# Designing an antibody Fv against a DUF6916 domain

The target was a DUF6916 domain-containing protein from Actinomycetota: MTLDLATAAAADFTPHLETPFTASMPAGDDFRLTLVDVCRGAGGPTREQFTLTFAGGPNPPVRQRILRLDHESLGGLDLFLVPIGPGVDGRQRYEAVFA

The starting Fv, numbered sequentially along each chain, was: VH: EVQLVQSGAEVKKPGASVKVSCKASGYTFTDYWMYWVRQAPGQGLEWIGEIFPGTGTTNFNEKFKSRATLTVDTSTSTAYLELSSLRSEDTAVYYCARAGREYYWGQGTLVTVSS VL: DIQMTQSPSSLSASVGDRVTITCKASQNIAIALAWFQQKPGKAPKGLIYSANVLLSGVPSRFSGSGSGTDFTLTISSLQPEDFATYYCQQLFVLPETFGQGTKVEIK

Co-folded model of the target and the binder:
């Protein structure tokens, strides 16, 4: 069954921590992102709020945009990713907020 | 805490150049895009361009590309905007801003171009 | 370039009023839309990113909505410190562009 992002919850992603996603660019090379954090929020007016953090990608970082991420278990996902600077390991971080 | 401190106000004549500095602290300077934006008196905001200090990569609004130069000095964590061939319509407050989820803005530098 | 059109250009309101400001993009920008506040003589201050996510320290009376081309900033109960000029900004493609601003004045 394909994951529906409109109803997705943090629990759909936590089993996939530290697994790779392939990010596709309309122009330029694809790149790898690793899911490194799933952080639950307080919840929003219409859904559970949570944040996914990915690590990897090029330098300079890709500008905030919708990226197609392909994952072996979750399939294809169109996520709006925002670069938030590198983490302690020096890899760029990207944030997807579900609210 | 992230801080961007800009150089002081400038008064220039038409045809001159101006160089505005923006000293960053509280974060790793080479890891974030630095934007330059201006605001003419009583007007909205206009994006000039950006530089990534870690690689020196730049992108410009085409309106400014022939006259604007963006540079950095990573040893002092300082970004610079140089705008040449100044005109009266270049009179504005010039801002640097560190990009990210949240933008952190400098205090602004008023550049006045008058004969 | 993507043009951002704000409405209204200005408005007068009283403390406690609900204020709604709109921003329209000339093309689809997904949710790559930020809102910020600027008081006279001050640098801009961020409020909302990704169309509807409040930045840390921003009061909950501020909210954002929309995607694609039509976006809204709402202040549910206007406070004295909210009298300012508000701007939207698209961050989807270069050059980044801004709405012309909406000045919120005390009635």
């Amino acid at each position: 069954m394909t994951l529906d992002l409109a109803t997705a919850a943090a629990a759909d992603f936590t089993p996939h921590l530290e697994t790779p996603f392939t990010a596709s660019m309309p122009a330029g090379d694809d790149f790898r992102l690793t899911l490194v954090d799933v952080c639950r929020g307080a919840g929003g007016p219409t859904r559970e709020q949570f944040t996914l953090t990915f690590a990897g990608g090029p330098n300079p970082p890709v500008r905030q945009r919708i990226l197609r991420l392909d994952h072996e278990s979750l399939g294809g996902l169109d996520l709006f990713l925002v670069p938030i600077g590198p983490g302690v390991d020096g890899r760029q971080r990207y944030e997807a907020v579900f609210a | 805490e992230v801080q961007l401190v800009q150089s002081g106000a400038e008064v220039k004549k038409p045809g001159a150049s101006v160089k505005v500095s923006c000293k960053a602290s509280g974060y790793t300077f080479t890891d974030y895009w630095m934007y330059w934006v201006r605001q003419a008196p009583g007007q909205g905001l206009e994006w000039i361009g950006e530089i990534f200090p870690g690689t020196g990569t730049t992108n410009f609004n085409e309106k400014f590309k022939s006259r604007a130069t963006l540079t950095v000095d990573t040893s002092t964590s300082t970004a610079y905007l140089e705008l040449s061939s100044l005109r009266s319509e270049d009179t504005a407050v010039y801002y640097c801003a560190r990009a990210g989820r949240e933008y952190y803005w400098g205090q602004g530098t008023l550049v006045t171009v008058s004969s | 370039d993507i043009q951002m059109t704000q409405s209204p250009s200005s408005l007068s309101a009283s403390v406690g009023d609900r204020v709604t400001i709109t921003c329209k993009a000339s093309q689809n920008i997904a949710i790559a839309l930020a809102w910020f506040q600027q008081k006279p003589g001050k640098a801009p201050k961020g409020l909302i990113y990704s169309a509807n996510v409040l930045l840390s320290g921003v009061p909950s009376r501020f909210s954002g909505s929309g995607s694609g081309t039509d976006f809204t900033l709402t202040i549910s109960s206007l406070q004295p410190e909210d009298f300012a000029t508000y701007y939207c900004q698209q961050l989807f493609v270069l050059p980044e562009t801004f709405g012309q601003g909406t000045k919120v004045e005390i009635k």

Nothing here was measured; all structures and effects on binding are computational predictions.

## Around target R63 and the N59–P61 loop

The first design, VL L94F, was predicted to be inconsequential, and the starting Fv remained the running best. The CDR-L3 leucine lay against target R63, and phenylalanine did the same. Either can cover the aliphatic stretch of an arginine, and the ring apparently added nothing useful.

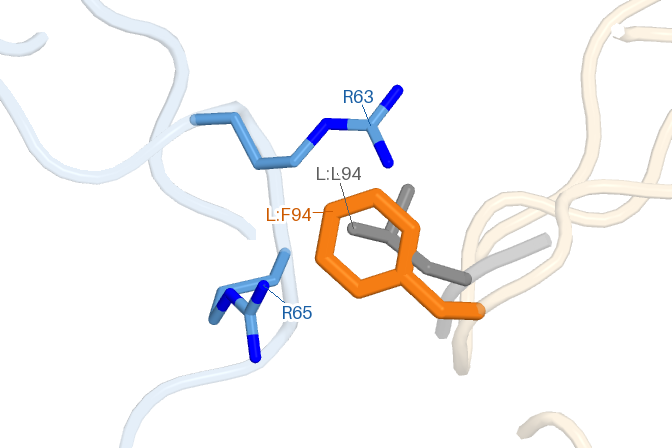
VL L94F near target R63 and R65, with the old side chain gray, the new one orange and target residues blue. Dashes in these pictures mark polar contacts in a single prediction; some don't hold up in repeat predictions, and the text doesn't count them.

Against the running best, VH F52G was predicted to bind far more weakly. The CDR-H2 phenylalanine had rested on target N59, P60 and P61, and with glycine the complex could not be modelled reliably. Aromatic faces sit well on proline rings, so losing that surface was the likely cause.

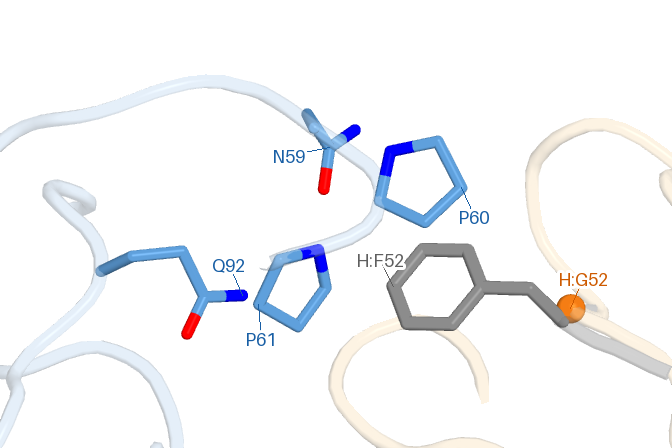
VH F52G laid onto the earlier pose, with target N59, P60, P61 and Q92.

Applied to the running best, VH E50K strongly disfavored binding in the prediction. This CDR-H2 glutamate had formed a salt bridge with target R63. Lysine would remove the bridge and bring two positive charges together, which may be why no dependable pose emerged.

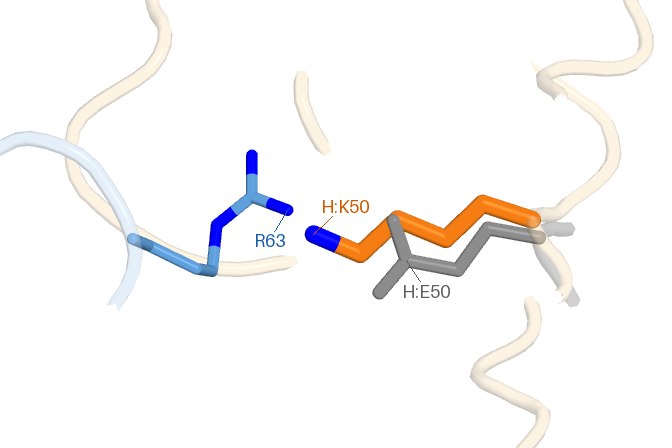
VH E50K laid onto the earlier pose beside target R63.

The binder bearing VH F52W was predicted to perform like the running best and was not kept. Tryptophan still covered target P60 and P61, though no longer N59. The prolines seemed to be the partners that mattered, and a larger ring served them equally well.

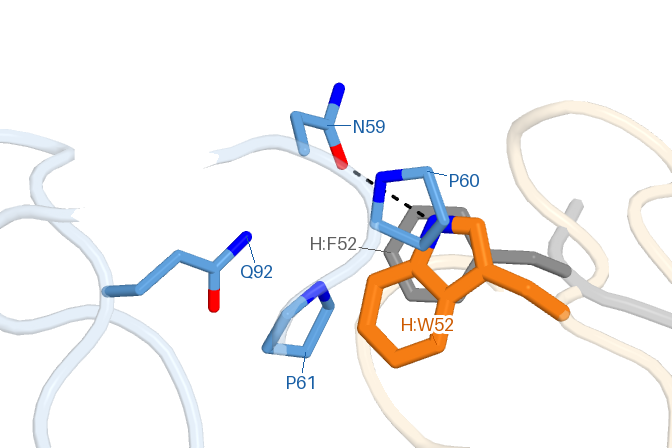
VH F52W with target N59, P60, P61 and Q92.

For VH R101Y together with VL L94V/E96G, the binding outlook was strongly negative, and the pose became uncertain. VH R101, in CDR-H3, had lain against target I84 and paired with target E95. VL L94 and E96 had both contacted target R63, the glutamate through a salt bridge. Removing two ion pairs plausibly did the damage, but the three substitutions could not be separated.

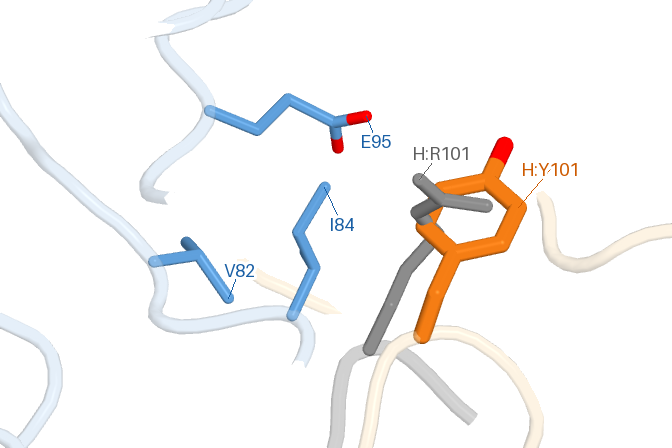
VH R101Y laid onto the earlier pose, with target V82, I84 and E95.

The VH T57V design came out as inconsequential for predicted binding and was set aside. The CDR-H2 threonine only grazed target P60, while valine, similar in shape but nonpolar, made fuller contact. That small gain in packing evidently counted for little.

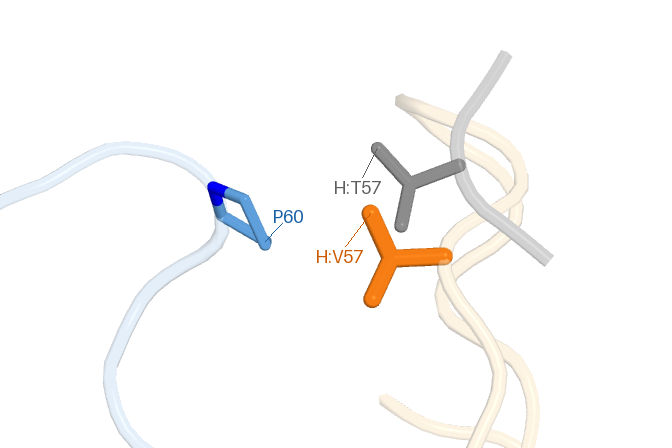
VH T57V beside target P60.

Compared with the running best, VH T57W was far weaker in predicted binding. The threonine's light touch on target P60 gave way to a complex that could not be placed with confidence. I would infer too little room for an indole, although no clash was established.

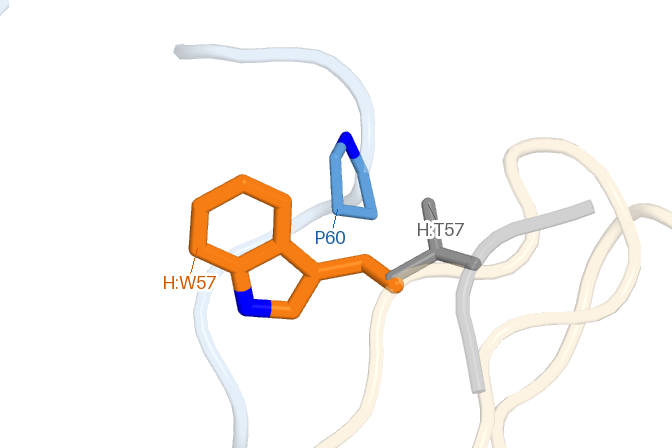
VH T57W beside target P60.

## Target F80, Q64 and P60

Introducing VL I31E into the running best heavily disfavored computed binding. The CDR-L1 isoleucine had sat against target F80, and the variant had no trustworthy pose. A carboxylate pressed onto a phenyl ring would lose water without gaining a partner, a reasonable explanation for the drop.

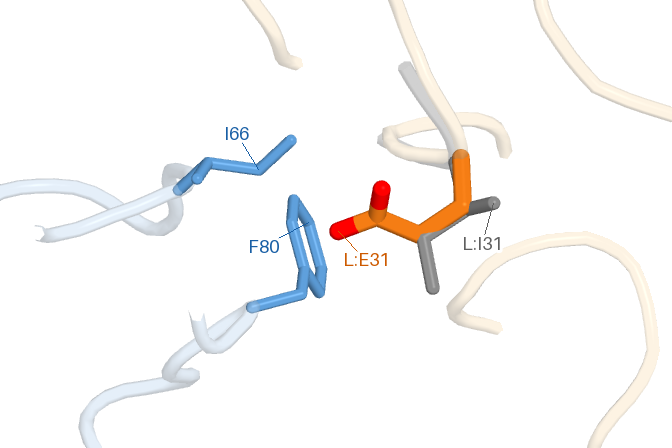
VL I31E laid onto the earlier pose, with target I66 and F80.

The binder bearing VH T55W/T57Y and VL L91N was predicted to fall far short of the running best. The two threonines had bordered target P60, VH T57 only loosely, and VL L91 had leaned on target Q64. No reliable model showed what replaced these contacts. Crowding near P60 would fit the T57W result, but the polar substitution in CDR-L3 could also have contributed.

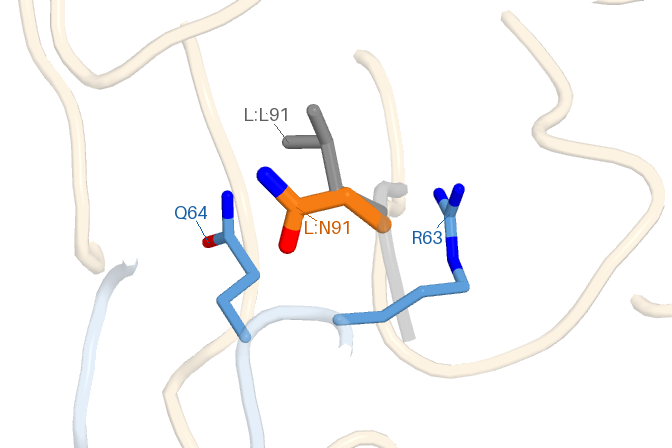
VL L91N laid onto the earlier pose, with target R63 and Q64.

## CDR-H1 and CDR-L1

The binding outlook for VH Y32H was positive, and this design became the running best. Tyrosine had rested on target G85, whereas the smaller histidine only brushed I84 and G85. Meanwhile, VL L91 gained contact with target F80. The local contacts did not explain the improvement; perhaps the smaller ring let the Fv settle differently.

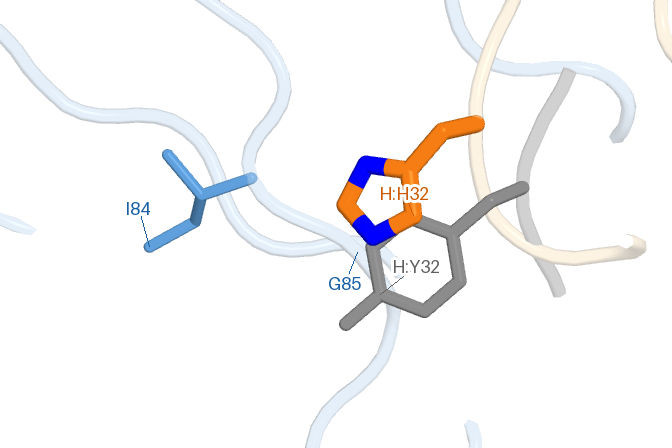
VH Y32H with target I84 and G85.

The next design, VL A30K, was predicted to be beneficial and took over as the running best, with VH Y32H retained. Alanine had touched target I66. Lysine kept that contact and added a salt bridge to target D78, while the hydrogen bond from VH Y35 to target R63, seen in the starting model, reappeared. Lysine probably suited the site because its methylenes could lie along the isoleucine while its amine reached the acid.

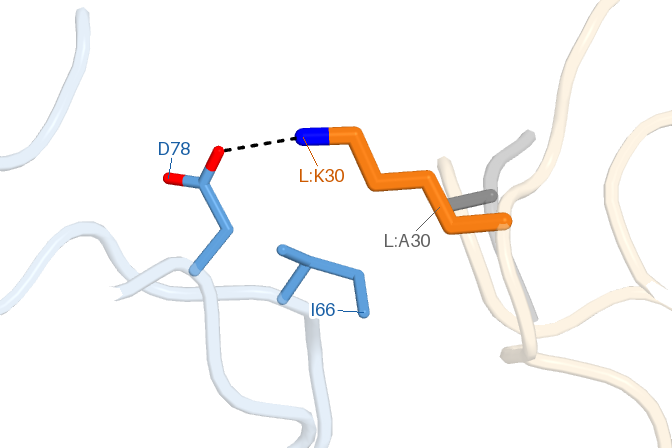
VL A30K with target I66 and D78.

## Revisiting target R63 and its neighbors

Set against the running best, VH E50Y with VL K30Q/V53P was predicted to be much weaker and gave no credible pose. The substitutions removed the charges that paired VH E50 with target R63 and VL K30 with target D78. They also put a proline into CDR-L2, where VL V53 had contacted target V97. Lost ion pairs or a constrained backbone could each have mattered.

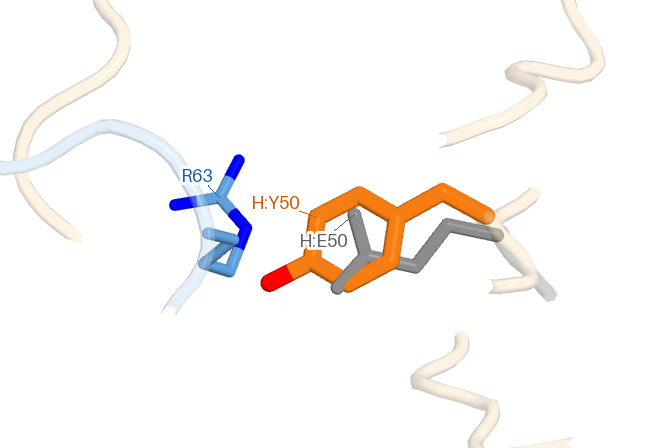
VH E50Y laid onto the earlier pose beside target R63.

Applied alone to the running best, VH E50W sharply disfavored predicted binding, again leaving the pose unresolved. Tryptophan can stack against arginine, but here it apparently could not replace the salt bridge to target R63. Every replacement of VH E50 had fared badly, suggesting a need for its negative charge, its modest size or both.

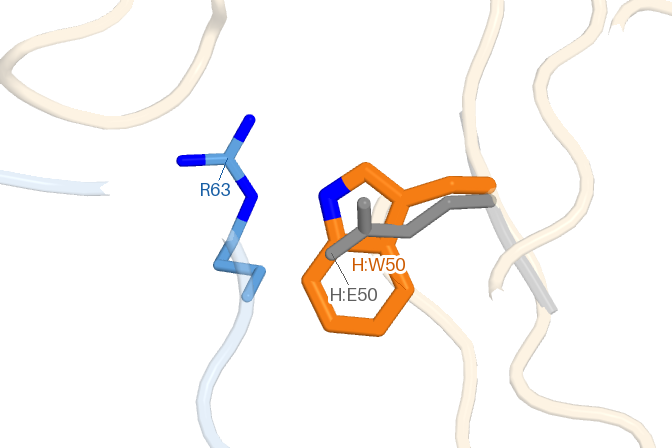
VH E50W laid onto the earlier pose beside target R63.

The binder bearing VL L94A matched the running best in the prediction and was not carried forward. Alanine scarcely reached target R63, where leucine had made proper contact, and VH Y35 lost its hydrogen bond to that arginine. With phenylalanine also neutral, neither bulk at VL 94 nor that hydrogen bond looked essential.

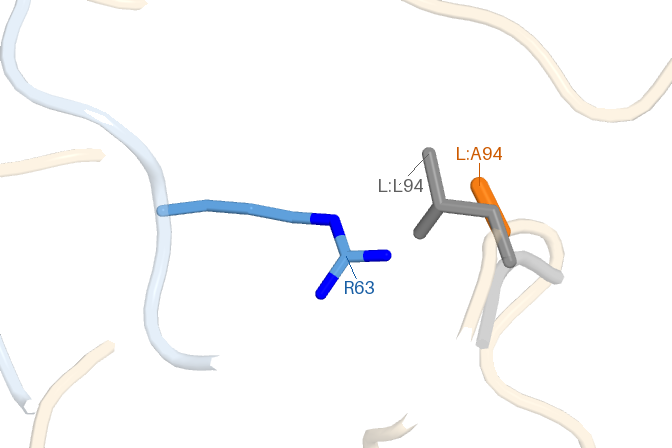
VL L94A beside target R63.

## CDR-H2 and the target prolines

For VH F52S, the outlook for binding was decidedly negative. Phenylalanine had covered target P60 and P61, but serine only skimmed P60. VH W33 and T57 also lost P60, and VL I31 lost target F80. New contacts formed from VH W33 to target V62, VH E50 to target R63 and VL Y49 to target E95, without making up the difference. As with glycine, the missing ring seemed to unsettle the wider interface.

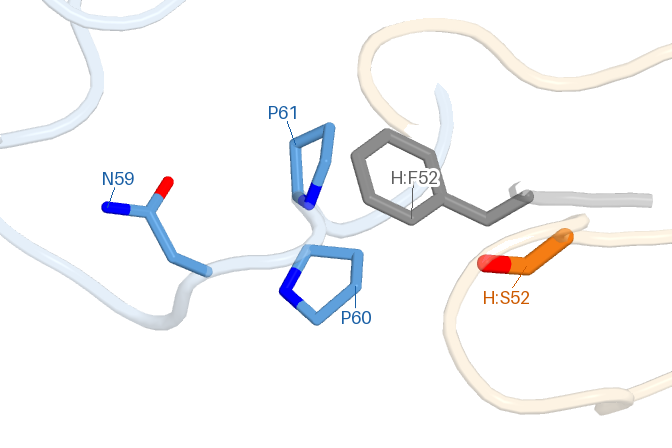
VH F52S with target N59, P60 and P61.

The design combining VH F52Y/Y103Q with VL L94I was predicted to be beneficial, and all three substitutions entered the running best. VH Y52 kept the ring on target P60 and P61, and VL I94 stayed against target R63. In CDR-H3, VH Y103 had hydrogen-bonded to target Q64, whereas glutamine found no stable partner on the target. VH E50 gained packing with R63, while VH W33 lost P60 and VH Y35 lost its bond to R63. These contacts offered no clear reason for the gain, and no single substitution could be credited.

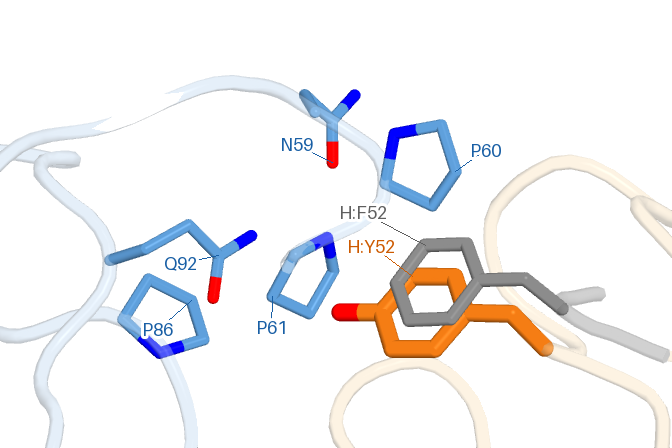
VH F52Y with target N59, P60, P61, P86 and Q92.

Relative to the running best, VH T57D was equivalent in predicted binding and was not adopted. Threonine by now sat against target P60, and aspartate did too. With valine also tolerated and tryptophan not, size appeared to matter more here than polarity.

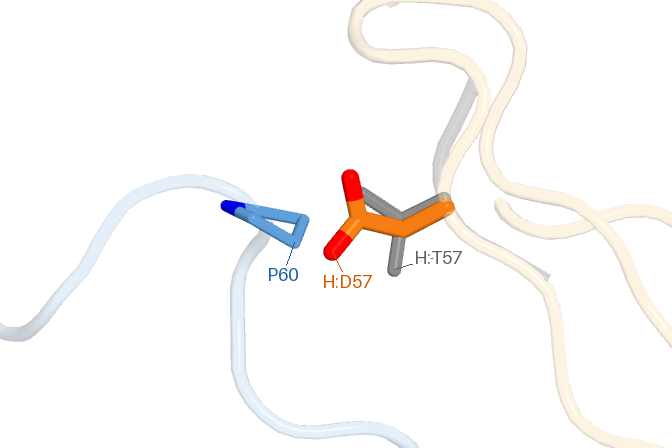
VH T57D beside target P60.

Applied to the running best, VH T55V was computed to be binding-neutral and was likewise left out. Both side chains contacted target P60. Exchanging a hydroxyl for a methyl preserves the branched shape, so the hydroxyl was probably contributing little.

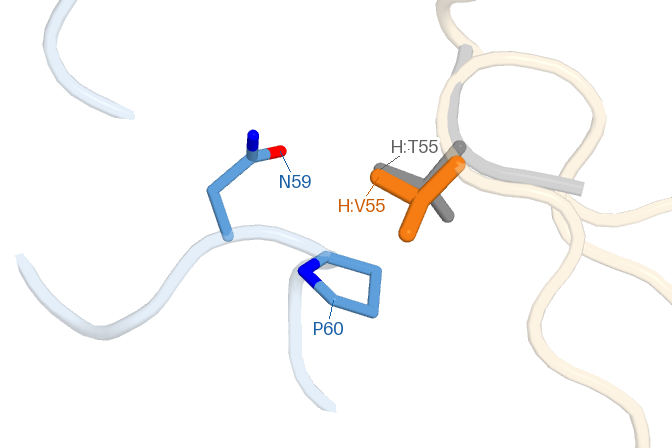
VH T55V with target N59 and P60.

## The whole interface

The best design overall carried VH Y32H/F52Y/Y103Q and VL A30K/L94I. It was predicted to bind far better than the starting Fv, with a confidently modelled interface.

Its sequence was: VH: EVQLVQSGAEVKKPGASVKVSCKASGYTFTDHWMYWVRQAPGQGLEWIGEIYPGTGTTNFNEKFKSRATLTVDTSTSTAYLELSSLRSEDTAVYYCARAGREQYWGQGTLVTVSS VL: DIQMTQSPSSLSASVGDRVTITCKASQNIKIALAWFQQKPGKAPKGLIYSANVLLSGVPSRFSGSGSGTDFTLTISSLQPEDFATYYCQQLFVIPETFGQGTKVEIK

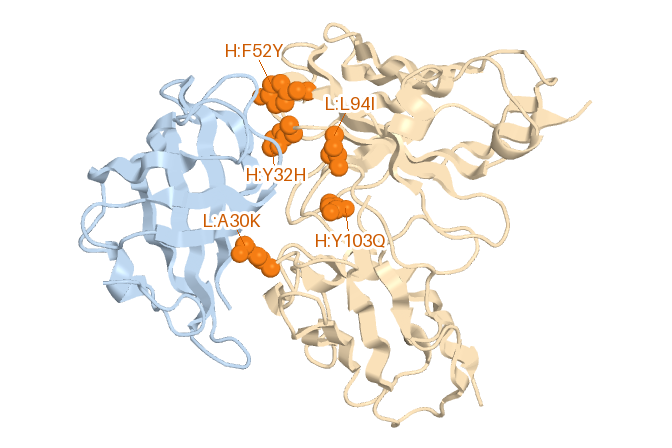
The final complex, with the target pale blue, the binder pale orange and side chains that differ from the start as orange spheres.

The predictions favored an aromatic ring at VH 52 over target P60 and P61, flanked by compact side chains at VH 55 and 57. They also favored complementary charges: VH E50 against target R63, and VL K30 reaching past target I66 to D78. VH R101 kept a further salt bridge, to target E95, though it was never tested alone.

On the target's strands, the models favored a nonpolar side chain at VL 31 against F80. VL A32, Y49 and L91 also surrounded that ring in the final model, and VL V53 met target V97. Histidine was preferred to tyrosine at VH 32, for unclear reasons, while VL 94 accepted both small and large nonpolar residues.

The changes to avoid, as predicted, were shrinking VH 52 to glycine or serine, replacing VH E50 with a basic or aromatic residue, adding a large ring at VH 57, and placing an acid at VL 31 against target F80.